# Designing a minibinder for Leptospira transcriptional coactivator p15

The target is transcriptional coactivator p15 from Leptospira, or possibly one domain of it: MIQTLTFINTQKGSLRALFYGKLLEIQNRIRYFRIDFGDFKMSVIRDIDKGKGEIIRVEISEFKGNKYLNLRVWYTDSEGEYKPTQKGIAIPVGLYDEVKDAILAAESLLN

The starting design is a 70-residue minibinder: SADEIFLAYGAMSLIELIDELMEAVDEGDKEGIRRAKESLLRTSREMYGVTKSERLKKDLKELMEVVSLA

All structures and outcomes here are computed, and none has been checked at the bench.

## The first helix and a binder loop

What happens on mutating the binder's phenylalanine 6 to serine? The ring rests against target Pro84, Thr85 and Gln86. Predicted binding is essentially unchanged, so the starting design remains the parent. Ser6 makes a backbone hydrogen bond to Gln86, and binder Tyr9 gains a hydrogen bond to target Asn70, which may offset the lost packing.

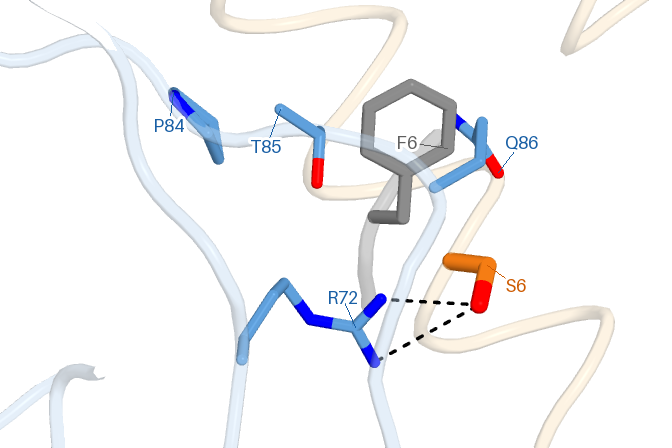
Phenylalanine 6 to serine beside target Arg72, Pro84, Thr85 and Gln86, with the old side chain gray, the new one orange and target residues blue. The close-ups each come from a single predicted structure, whose polar contacts are dashed; some don't hold up in repeat predictions, and the text doesn't count them.

How about serine 53 to glutamine, in a binder loop that only grazes target Phe33? This candidate scores level with the parent and is not kept. Glutamine reaches the ring, but the added contact apparently counts for little.

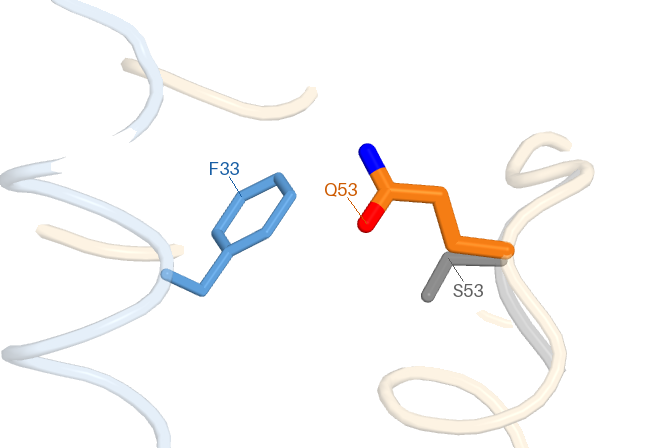
Serine 53 to glutamine near target Phe33.

What does leucine 7 to tryptophan do? The leucine lies against target Phe33 and Phe37. Predicted affinity decreases. Tryptophan keeps Phe37 but loses Phe33, suggesting that its broad, rigid ring fits this patch less well.

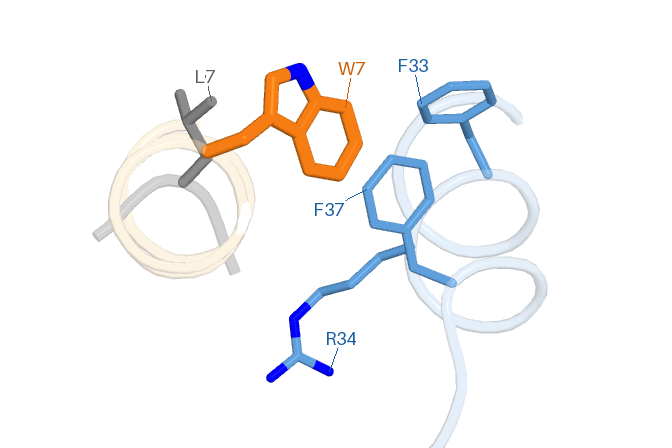
Leucine 7 to tryptophan with target Phe33, Arg34 and Phe37.

And serine 13 to alanine, where the serine brushes target Lys83 and Pro84? The calculation favors this candidate, which becomes the parent. Ala13 itself only skims Pro84, but binder Leu17 now meets Lys83, and binder Glu46 hydrogen-bonds to the backbone of target Gln86. Alanine's strong preference for helices may steady this stretch.

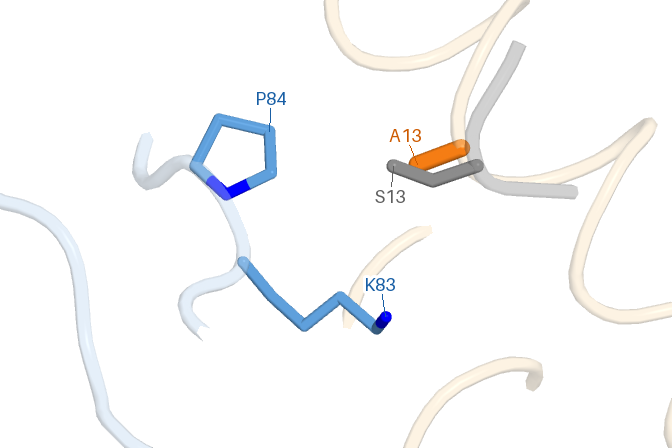
Serine 13 to alanine beside target Lys83 and Pro84.

What follows from alanine 2 to arginine? The alanine touches target Ile89 and makes a backbone hydrogen bond to target Arg72. The mutation is predicted to be harmful. Arg2 gives up both contacts and only grazes target Tyr68 and Ala90, while binder Phe6 and Leu7 lose some packing. A long, positive side chain near Arg72 probably unsettles the helix tip.

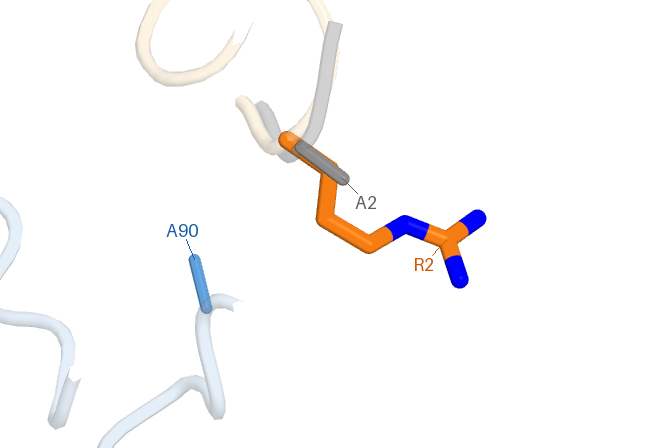
Alanine 2 to arginine near target Ala90, with the old binder laid onto the new pose.

## Around the target's Tyr20, Arg29 and Pro84

How does aspartate 26 to serine fare? The aspartate forms a salt bridge with target Arg16, and lies against target Tyr20 with hydrogen bonds through both side chain and backbone. Predicted binding holds steady, and the parent stays. Only the backbone bond survives, so the rest seems dispensable.

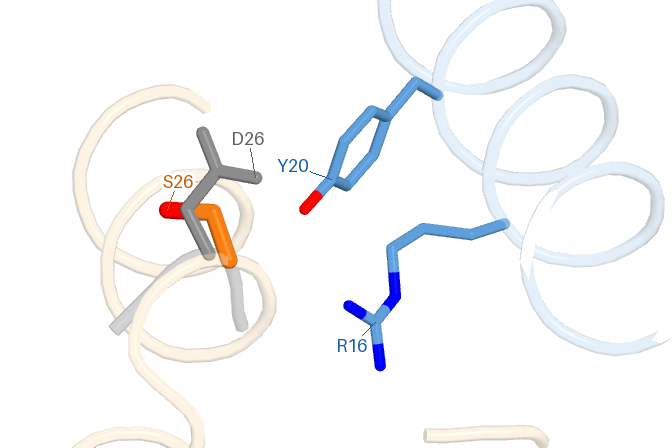
Aspartate 26 to serine with target Arg16 and Tyr20.

What about glutamate 62 to aspartate, in the binder's third helix? The glutamate touches target Ile26 and pairs with target Arg29. The mutation is predicted to be harmless, but brings no gain and is dropped. The shorter acid keeps both interactions, which likely explains the tie.

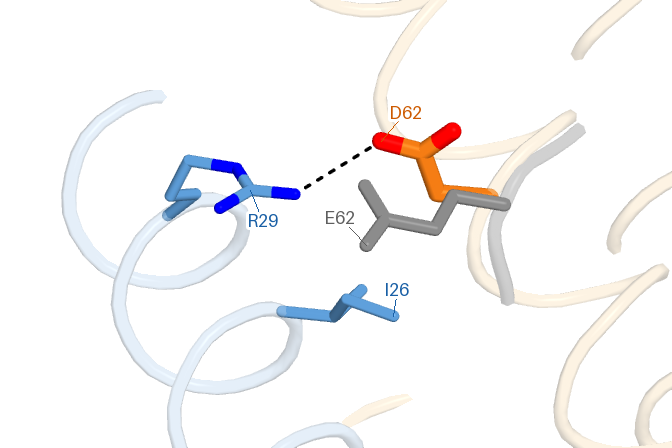
Glutamate 62 to aspartate with target Ile26 and Arg29.

Where does alanine 13 to glycine lead, given alanine's faint contact with target Pro84? This candidate scores below the parent. Glycine has no stable contact with the target, and its flexibility tends to weaken helices. Alanine's lead over both serine and glycine fits a role in supporting the helix.

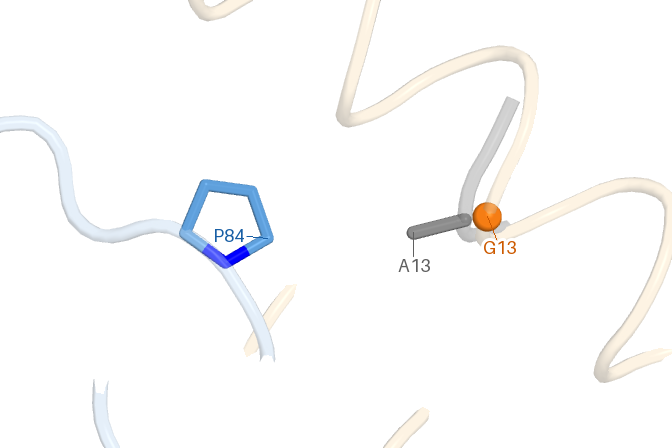
Alanine 13 to glycine beside target Pro84.

What comes of aspartate 26 to glutamate, a longer acid at the contact with target Arg16 and Tyr20? Predicted affinity hardly moves, and aspartate stays. Glutamate preserves the hydrogen bonds to Tyr20 but loses the salt bridge despite its charge.

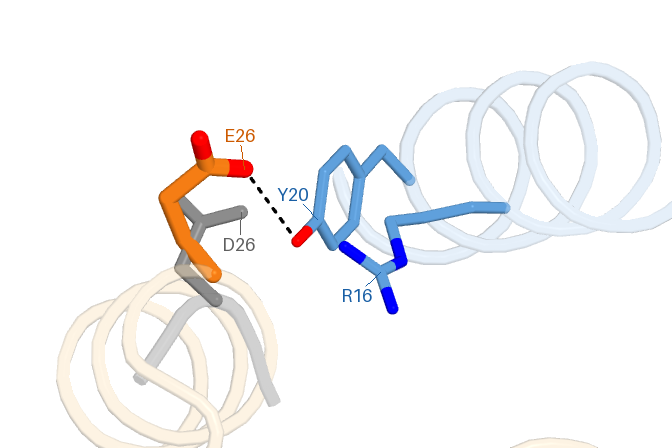
Aspartate 26 to glutamate with target Arg16 and Tyr20.

And aspartate 26 to asparagine, which presents a neutral amide to the same two target residues? It scores alongside the parent and is set aside. Asparagine retains just the backbone bond to Tyr20. Every variant here shares that bond, so side-chain identity appears to matter little.

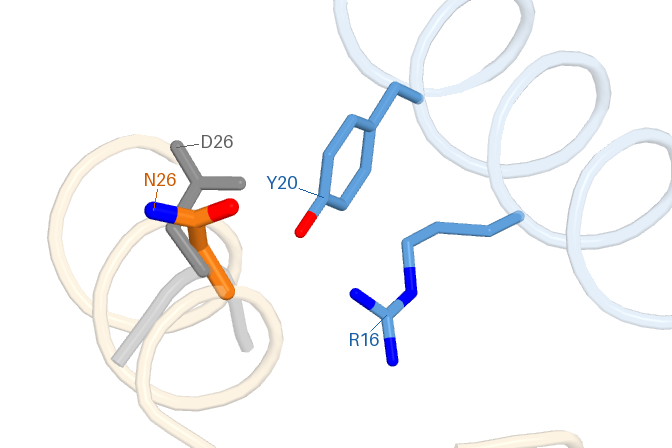
Aspartate 26 to asparagine with target Arg16 and Tyr20.

## The target's strands and helical face

What is the effect of tyrosine 9 to glutamate? The tyrosine sits among target Phe40, Met42, Glu59, Trp74 and Pro84, hydrogen-bonding to Glu59. Predicted binding is improved, and this candidate becomes the parent. Glu9 keeps the nonpolar contacts and forms a salt bridge with target Arg72, which binder Phe6 now also touches. That pairing plausibly outweighs both the nearby like charge of Glu59 and the loss of binder Glu4's salt bridge to target Lys64.

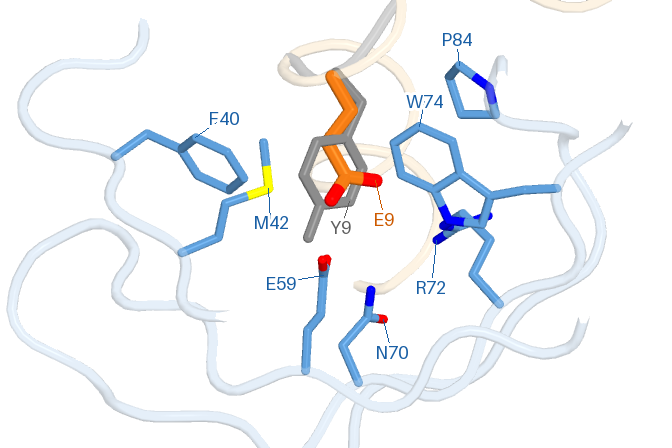
Tyrosine 9 to glutamate among target Phe40, Met42, Glu59, Asn70, Arg72, Trp74 and Pro84.

How does the calculation treat valine 25 to tyrosine, where the valine leans on target Tyr20? It shows no real preference, so valine stays. Tyrosine adds contact with target Phe19 and a backbone hydrogen bond to target Arg16. The contacts do not explain why this earns nothing.

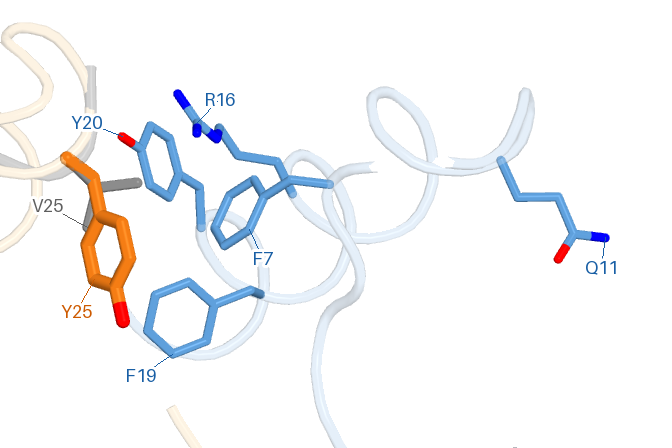
Valine 25 to tyrosine with target Phe7, Gln11, Arg16, Phe19 and Tyr20.

What about leucine 14 to isoleucine, against target Ile30? Predicted affinity is about the same, and the parent stands. Isoleucine keeps the contact, so either nonpolar shape seems to serve.

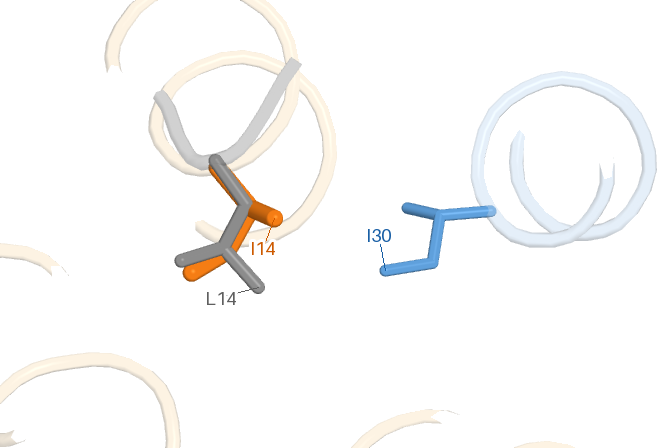
Leucine 14 to isoleucine beside target Ile30.

And leucine 63 to methionine, where the leucine meets target Ile26? The mutation is predicted to be neutral and is not carried forward. Methionine covers the same residue, presumably as another adequate hydrophobic partner.

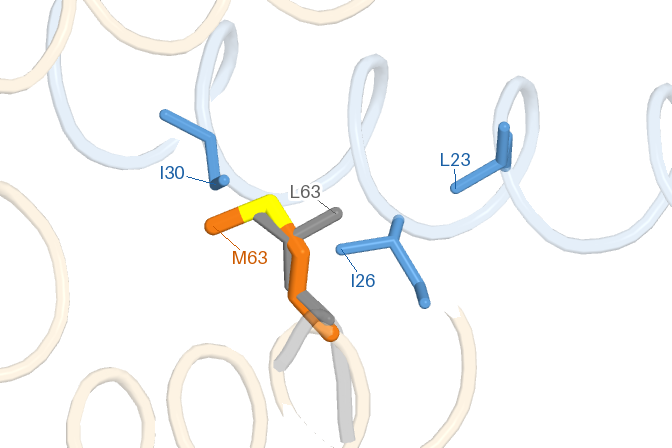
Leucine 63 to methionine with target Leu23, Ile26 and Ile30.

## The first helix, from its tip to the target's Leu23

What results from phenylalanine 6 to valine? In this parent the ring touches target Arg72, Pro84, Thr85 and Gln86. Predicted affinity decreases sharply. Valine reaches only Arg72, and binder Ala2 loses its hold on target Arg72 and Ile89. Small size alone cannot be the reason, since serine was tolerated. That candidate still had Tyr9, however, so the ring may matter more alongside Glu9.

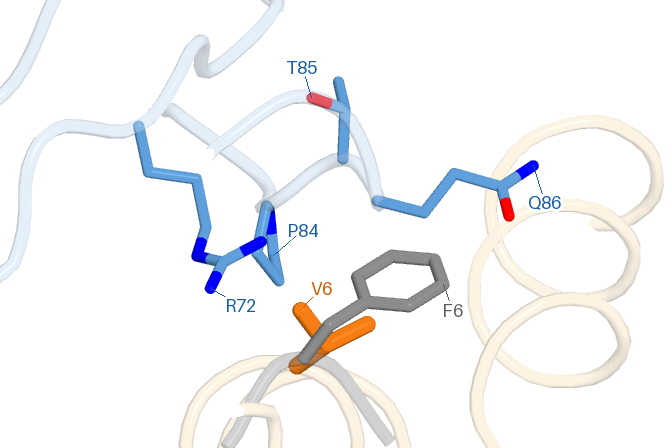
Phenylalanine 6 to valine with target Arg72, Pro84, Thr85 and Gln86.

How does alanine 8 to valine turn out? The alanine faces target Phe37 and Phe40. This candidate scores above the parent and replaces it. Valine keeps both rings and also reaches target Arg34, probably filling the space more snugly. Elsewhere, binder Glu4 regains its salt bridge to target Lys64, while binder Glu9 and Ala11 lose contact with target Met42 and Arg34, respectively.

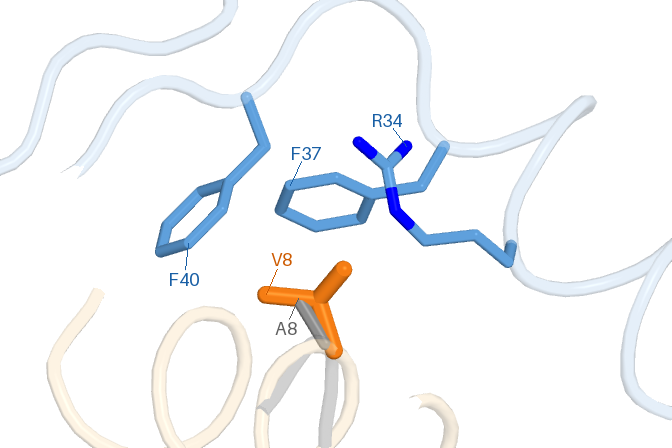
Alanine 8 to valine with target Arg34, Phe37 and Phe40.

What happens with leucine 21 to arginine? The leucine makes only glancing contact with target Phe19 and Leu23. Predicted binding is effectively unchanged, and leucine stays. Arginine settles against Leu23, but binder Asp26 and Val66 lose target Arg16 and Phe19, respectively, so small gains and losses may cancel.

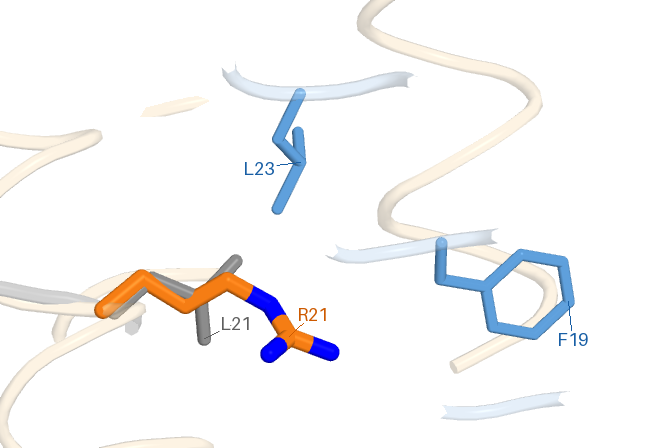
Leucine 21 to arginine near target Phe19 and Leu23.

What about phenylalanine 6 to histidine, a different ring against target Arg72, Pro84, Thr85 and Gln86? The calculation strongly disfavors it. Histidine misses Pro84 while keeping the others. With Glu9 present, this site seems to need a larger, less polar ring, though the modest contact change does not fully explain so large a drop.

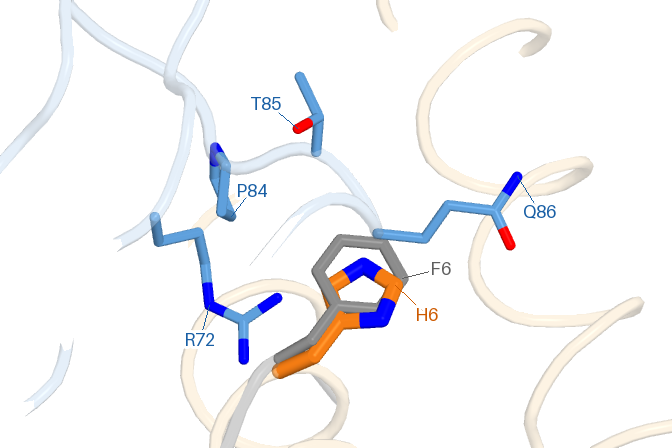
Phenylalanine 6 to histidine with target Arg72, Pro84, Thr85 and Gln86.

## What the target wants from a binder

The best design combines serine 13 to alanine, tyrosine 9 to glutamate and alanine 8 to valine. It scores far above the starting design, and its interface is predicted with confidence.

Its sequence is: SADEIFLVEGAMALIELIDELMEAVDEGDKEGIRRAKESLLRTSREMYGVTKSERLKKDLKELMEVVSLA

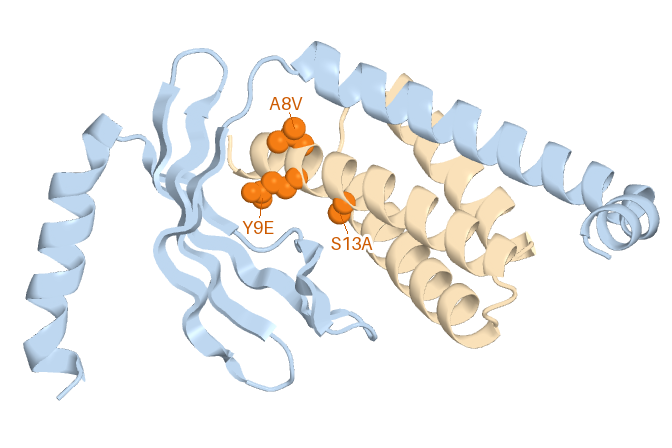
The whole final complex, with the target pale blue, the binder pale orange and the side chains that differ from the start as orange spheres.

The predictions are most sensitive to the early turns of the binder's first helix. They favor valine at 8 against target Phe37 and Phe40, glutamate at 9 paired with target Arg72, and helix-supporting alanine at 13. They also favor keeping small alanine at 2, leucine at 7 against target Phe33, and phenylalanine at 6 along the target's Pro84 to Gln86 stretch.

Farther along, the modelled interface uses nonpolar side chains at binder positions 14 and 63 against target Ile30 and Ile26, and an acid at 62 facing target Arg29. Each accepts a similar substitute. Extra contact from binder positions 21, 25 and 53 brings no predicted gain, and the salt bridge from 26 appears optional.

The calculations argue against arginine at 2, tryptophan at 7 and glycine at 13, and most strongly against valine or histidine at 6 in a binder carrying Glu9.